# Side-chain replacements in a minibinder against the ribonuclease P protein component

The binder covers a surface of the ribonuclease P protein component where helices, strands and loops meet. Aromatic and aliphatic side chains lie exposed there, alongside many lysines and arginines.

Target sequence: MNIRYTFPRSCRLLKTDEYSSVFNFRCGKTGQYLNIYAKPNIENSSARLGIVVGKKQLRTAVARNLAKRVVRDMFRLHRNELPNLDYIVRINKPFTKDESNVVRNELILLFKKSKRCLDS

The starting design is a helical minibinder of 90 residues: MSEREREEREQARQNREAMLDFIMDQHFGEGGPVPPEVEEAFEELANAPPEEVEAAMGRAMEAMGADLSEEEKAAKFEEFRRQLRELAAQ

Structure prediction before any mutation:
């Protein structure tokens, strides 16, 4: 499937200070393949997403692109249900296409766990 | 060291690692693999104690910008140095 511009620029974390701001909030949850970090975004009307790929762990463009696509797809499918948080998803472990469903289920659980960052 | 303090240090280390992964992704982007010397310098920086961060950061910038002038490195890396110092001060 050729998915392009499936989530608008307004829903993306792009700048260094935006990433640093989420990390400095210090609310993160850990999974087997992914870490998620979240911070309330009081200035925005919707959830936003930043993606970080561990270059050391995901050494091929194929692995990195697959991981980014899986995360973007899951965010796009769920964003209307997500609270107004700035999310960063860090991919720490490579996975194959056959493992993608496990990662998708993990991300769903991490999105759920990260709702507690609203109360921090 | 208390359990709370241990957890805070590990969280800070993980945050530095994540930020360094972001910086490497921005710099090397869609290109080929990260040079081994850059990986080594960034790992040293991620694990550096606060008093060693400035030196480790200098080595990381030299490795990442090996083909850049001092002026180009300063211009290109200024924001990322500032963000890393803030993370390390915690």
């Amino acid at each position: 499937m050729n998915i392009r511009y499936t989530f608008p620029r307004s829903c993306r974390l792009l700048k260094t200070d935006e990433y640093s701001s989420v990390f400095n909030f210090r609310c993160g949850k850990t999974g087997q393949y992914l870490n998620i970090y979240a911070k309330p975004n009081i200035e925005n009307s919707s959830a936003r997403l930043g993606i970080v790929v561990g270059k050391k762990q995901l050494r091929t463009a194929v692995a990195r692109n697959l991981a980014k696509r899986v995360v973007r797809d899951m965010f796009r499918l769920h964003r209307n249900e997500l609270p107004n948080l700035d999310y960063i998803v860090r991919i720490n472990k490579p996975f194959t296409k056959d493992e993608s469903n496990v990662v998708r289920n993990e991300l769903i659980l991490l999105f759920k766990k990260s709702k507690r960052c609203l109360d921090s | 060291m208390s359990e709370r303090e241990r957890e805070e240090r590990e969280q800070a280390r993980q945050n530095r690692e994540a930020m360094l992964d972001f910086i490497m992704d921005q710099h090397f982007g869609e290109g080929g693999p990260v040079p081994p010397e850059v990986e080594e310098a960034f790992e040293e920086l991620a694990n550096a104690p606060p008093e060693e961060v400035e030196a480790a950061m200098g080595r990381a910038m030299e490795a990442m910008g090996a083909d850049l002038s001092e002026e180009e490195k300063a211009a290109k890396f200024e924001e990322f140095r500032r963000q890393l110092r803030e993370l390390a001060a915690q």

Every verdict on binding, like every structure, comes from computation rather than measurement. Each candidate is made from the baseline, the best design up to that point, and replaced positions always belong to the binder.

## D to Q at position 21 and Q to R at position 90

D21, in helix 1, lies against target G54 and forms a salt bridge with target R90. The binder's terminal Q90 hydrogen-bonds to target N24 and R26. The candidate is a poorer predicted binder and cannot be placed reliably on the target. Removing an acid and adding a base may both suit this basic surface badly.

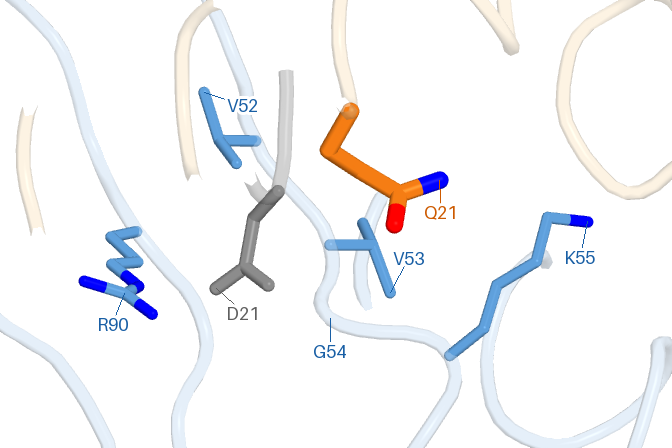
D to Q at position 21 near target G54 and R90, with the old side chain gray, the new one orange and target residues blue. Dashes in these pictures mark polar contacts in a single prediction; the discussion ignores those that don't recur across predictions.

## Q to I at position 11 and A to E at position 18

In helix 1, Q11 grazes target Y37, while A18 rests on target F23 and Y37. The modelled interaction gets much weaker, and no dependable arrangement emerges. A charged side chain forced against aromatic rings is the likelier cause, although neither replacement is tested alone.

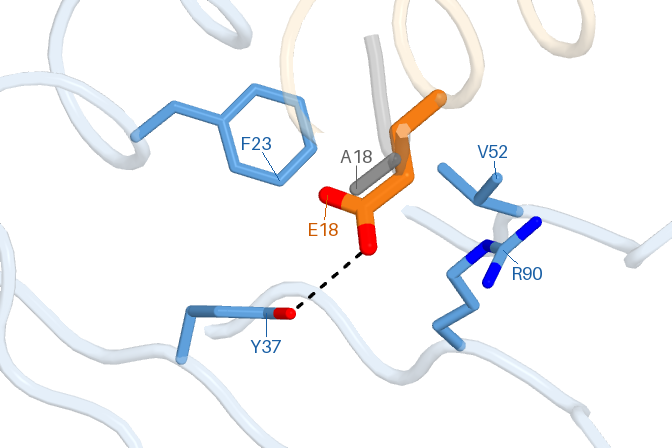
A to E at position 18, with target F23, Y37, V52 and R90.

## D to Y at position 21 and G to W at position 29

D21 pairs with target R90, and the backbone of loop residue G29 hydrogen-bonds to target K55. This candidate comes out far behind in the prediction, with its placement uncertain. Lost charge, added bulk or reduced loop flexibility could each be responsible.

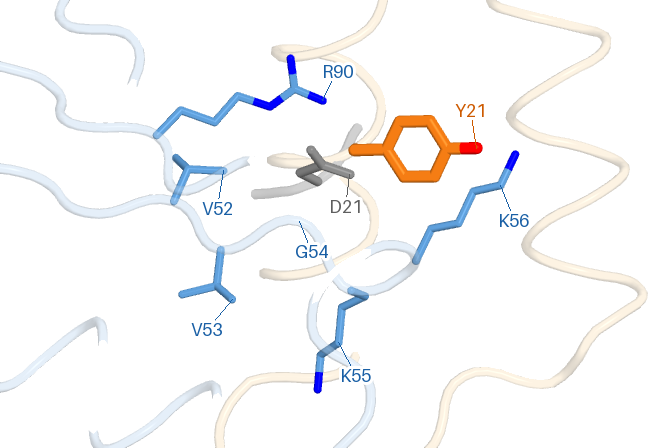
D to Y at position 21, laid onto the earlier design's pose, near target G54, K55 and R90.

## E to D at position 30 and E to L at position 86

Loop residue E30 brushes target N65 and K68, and E86, in helix 4, scarcely reaches target N24. The pair is predicted to improve binding and enters the baseline. D30 makes no lasting contact, but L86 settles against target T16 and D17, and binder R82 gains a salt bridge to that aspartate. Leucine plausibly adds packing while removing a negative charge near a target acid, though its share is not isolated.

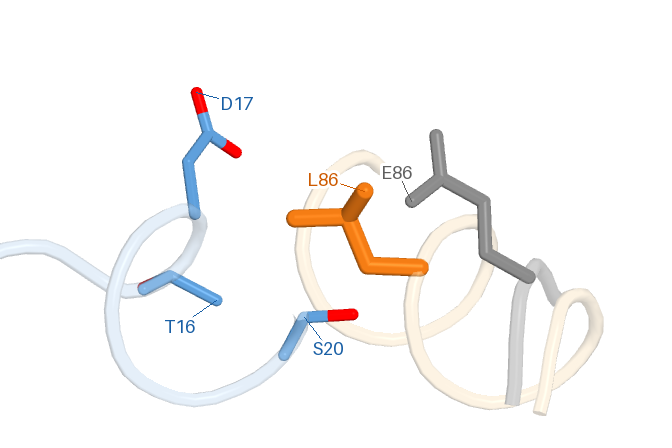
E to L at position 86, with the old binder laid onto the new pose, beside target T16, D17 and S20.

## D to N at position 21

In the new baseline, D21 contacts target V52 and G54 and still pairs with target R90. Asparagine underperforms in silico. It only skims target V52 through K55, and the salt bridge disappears. Because the two side chains are similar in size, charge appears to matter here.

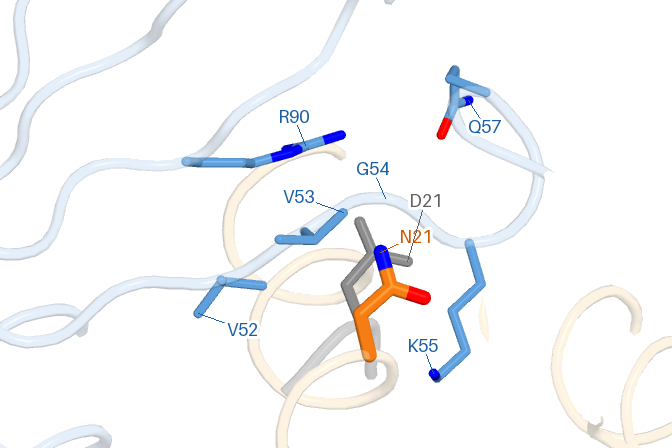
D to N at position 21, with target V52 through K55 and R90.

## A to L at position 89 and Q to F at position 90

A89 lightly touches target N24, while Q90 hydrogen-bonds to target S20 and N24 and, through its backbone, R26. Predicted binding is essentially unchanged, so the baseline stands. L89 finds no steady partner, and F90 leans on target F23, perhaps compensating for the lost hydrogen bonds.

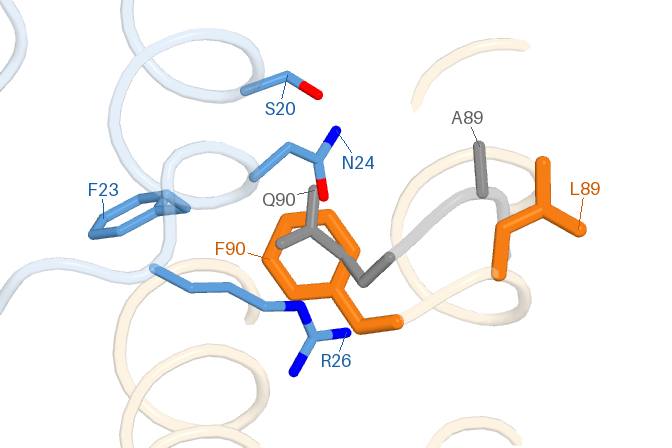
Q to F at position 90 and A to L at position 89, with target S20, F23, N24 and R26.

## Q to A at position 26 and R to Y at position 82

Q26 has marginal contact with target L14, and R82 forms its salt bridge with target D17. The candidate draws level in the prediction and is not kept. A26 has no persistent contact, while Y82 both hydrogen-bonds to and presses against target D17, which may substitute for the ion pair.

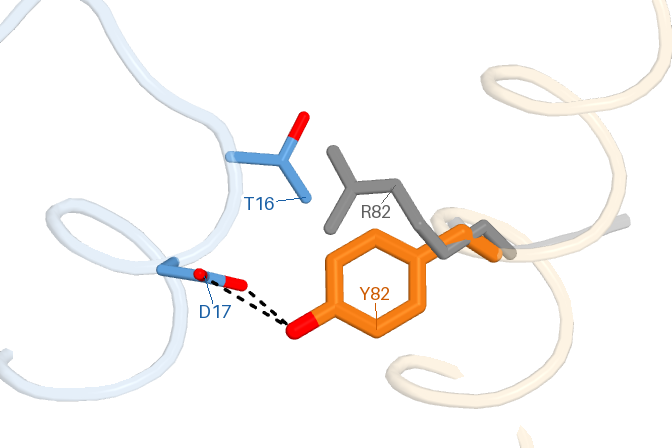
R to Y at position 82, with target T16 and D17.

## D to E at position 21 and L to E at position 86

D21 meets target V52, G54 and R90, and L86 covers target T16 and D17. Together the replacements weaken the modelled interaction. E21 retains the salt bridge, but E86 gives up the leucine's packing, and binder D25 loses its bridge to target K68. The reversal at position 86 could explain the result, so the effect of a longer acid at 21 remains unresolved.

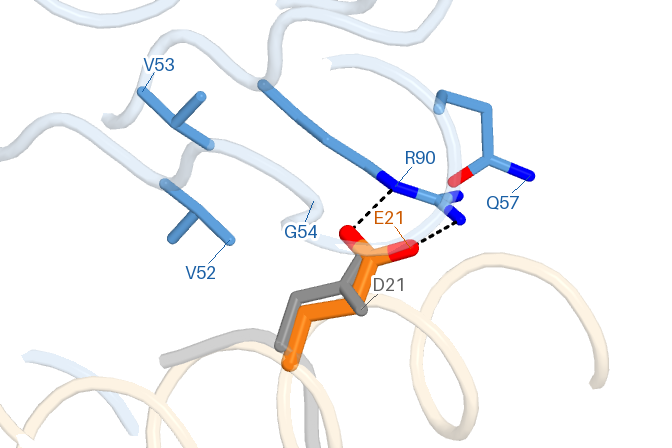
D to E at position 21, with target V52, G54 and R90.

## Q to R at position 11 and F to L at position 22

Q11 grazes target R26 and Y37, while F22, in helix 1, packs against target T16, Y19 and V52. The result is a poorer predicted binder. L22 keeps target Y19 and V52 but loses T16, and R11 lies against target R26. Either the altered packing or the meeting of two arginines could be at fault.

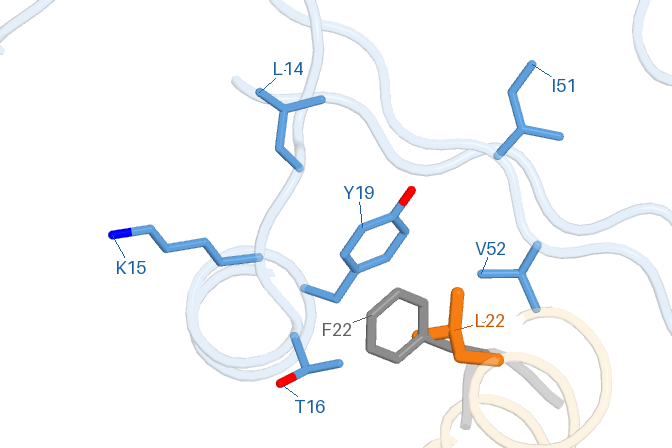
F to L at position 22, with target T16, Y19 and V52.

## N to M at position 15 and F to W at position 28

N15 touches target F23 and hydrogen-bonds to its backbone, and the backbone of F28 bonds to target K55. The prediction puts this candidate behind. W28 preserves its bond, whereas M15 spreads over target F23, R26 and Y37 without one. The extra packing may not repay that loss, though the bulkier tryptophan could also contribute.

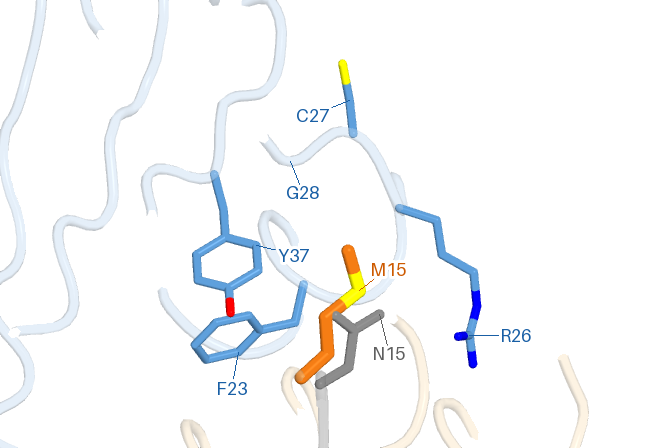
N to M at position 15, with target F23, R26 and Y37.

## Q to N at position 11 and F to Q at position 22

Q11 sits at the fringe of target R26 and Y37, and F22 occupies the patch formed by target T16, Y19 and V52. These replacements are predicted to impair binding severely, and no trustworthy complex is obtained. A polar amide on that largely nonpolar patch is the more probable cause.

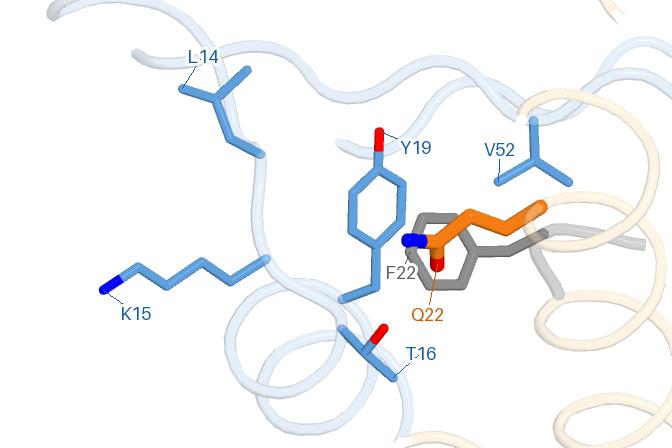
F to Q at position 22, with target T16, Y19 and V52.

## R to E at position 82

R82, in helix 4, pairs with target D17. Reversing its charge makes little difference in silico, and the baseline keeps arginine. E82 has no stable contact with the target, suggesting that this salt bridge is dispensable.

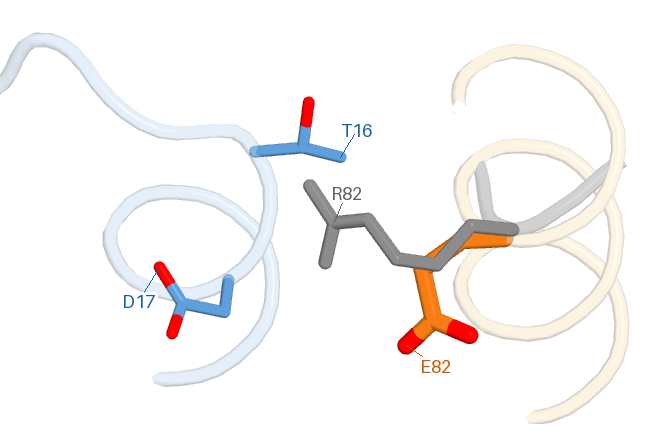
R to E at position 82, with target T16 and D17.

## F to V at position 22

The ring of F22 spans target T16, Y19 and V52. Valine outperforms it in silico and is carried forward. V22 itself packs only against target Y19, but binder Q14 and A18 now reach target R90, and binder Q26 bonds to the backbone of target L14, while some other polar contacts lapse. A compact nonpolar residue may let helix 1 seat more favorably, where glutamine would be too polar and leucine may be too large or masked by its companion replacement.

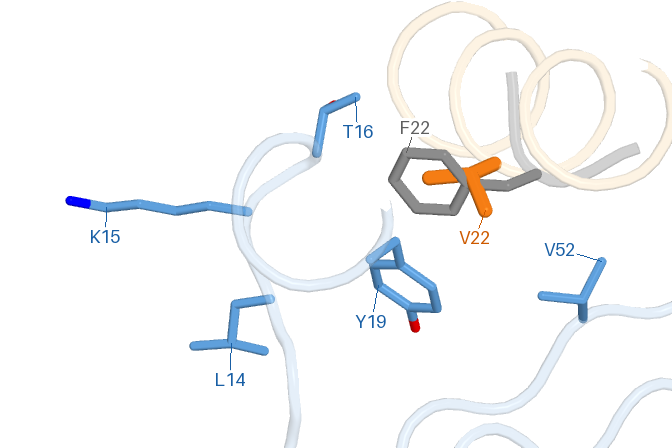
F to V at position 22, with target L14, T16, Y19 and V52.

## N to H at position 15 and E to K at position 17

In helix 1, N15 now rests on target F23, and E17 forms a salt bridge with target K56. The modelled interaction becomes far weaker. H15 keeps its packing and adds a hydrogen bond to target R26, but K17 loses the bridge and barely reaches target R90. Charge reversal among basic target residues is the likelier explanation.

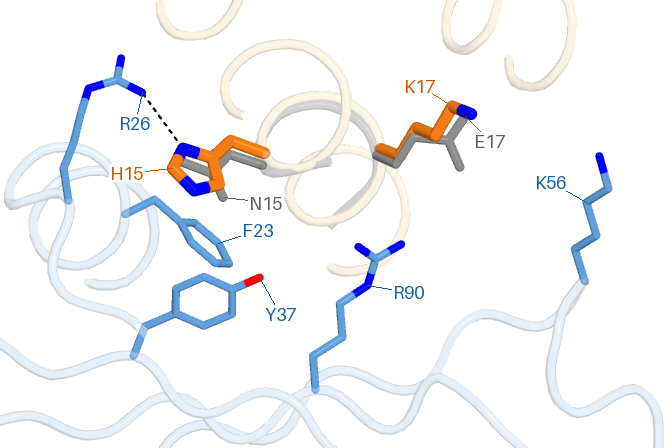
N to H at position 15 and E to K at position 17, with target F23, R26, K56 and R90.

## V to R at position 34

Loop residue V34 lies against target K55. The candidate is about as good a predicted binder as the baseline, which is retained. R34 maintains the packing but brings positive charge near target K55 and R64. A new backbone hydrogen bond from binder G32 to target K55 may offset the repulsion.

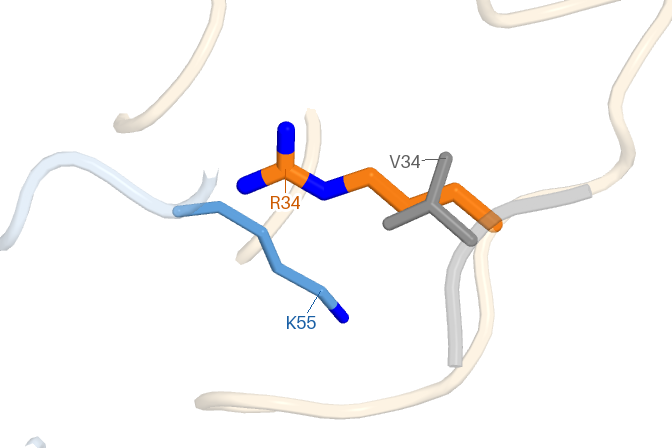
V to R at position 34, with target K55.

## L to V at position 87 and A to R at position 89

In helix 4, L87 has no regular contact with the target, and A89 just brushes target N24. The candidate comes out ahead in the prediction and becomes the baseline. V87 and R89 engage the target no more than their predecessors do. Elsewhere, binder I23 gains target T16 and binder M19 loses target Y19, but these contacts do not explain the gain.

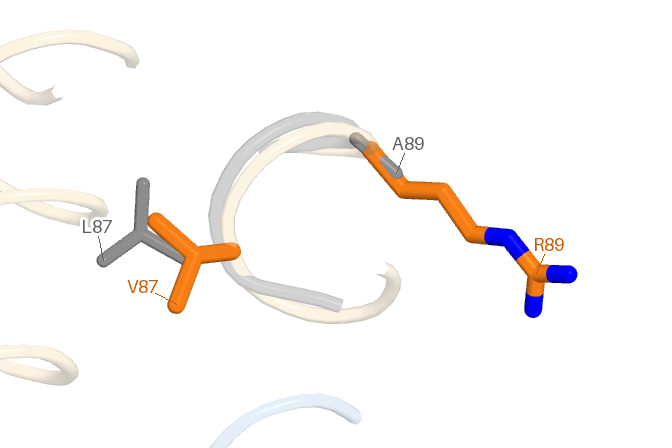
A to R at position 89 and L to V at position 87, with no target residue close enough to be drawn.

## G to A at position 58 and Q to N at position 83

G58, in helix 3, lacks a steady target contact, while Q83, in helix 4, touches and hydrogen-bonds to target T16. The modelled interaction holds roughly steady, and neither replacement is adopted. A58 remains unengaged, and N83 keeps the packing without the hydrogen bond, which therefore seems to contribute little.

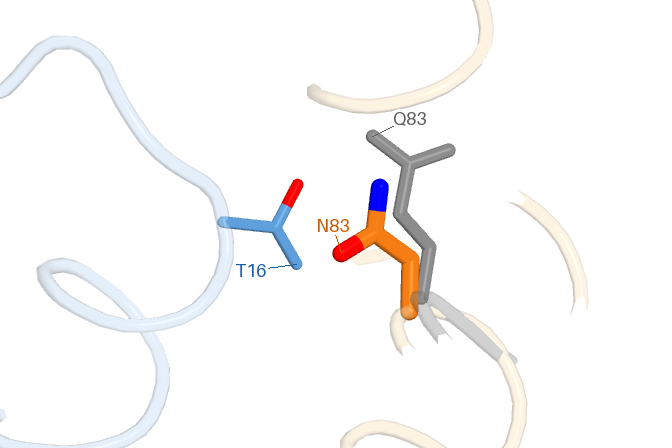
Q to N at position 83, with target T16.

## The resulting design and what the predictions favor

The best design carries V22, D30, L86, V87 and R89. It is a far better predicted binder than the starting design, and its interface is modelled with confidence.

Final sequence: MSEREREEREQARQNREAMLDVIMDQHFGDGGPVPPEVEEAFEELANAPPEEVEAAMGRAMEAMGADLSEEEKAAKFEEFRRQLRLVARQ

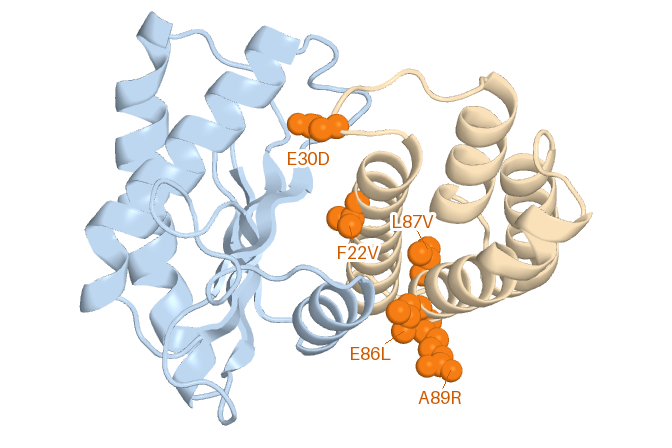
The whole final complex, with the target pale blue, the binder pale orange and side chains that differ from the start as orange spheres.

Helix 1 carries most of the interface. Against target Y19, F23 and V52, the predictions favor compact nonpolar residues: valine at binder position 22 and, on less direct evidence, alanine at 18, with N15 and M19 packing alongside. They also favor acids facing the basic residues, and binder E17, D25, D30 and E43 together pair with target K55, K56, R64, K68 and R90. Aspartate remains preferred at position 21, although in the final model it packs against target G54 without its earlier salt bridge.

On helix 4, the predictions appear to favor leucine at position 86, over target T16, D17 and S20. Positions 82 and 83 tolerate the replacements tried, as does loop position 34. The choices to avoid are loss of the acid at 21 and, judging from paired replacements, a base at 17, a larger charged residue at 18 or a polar one at 22.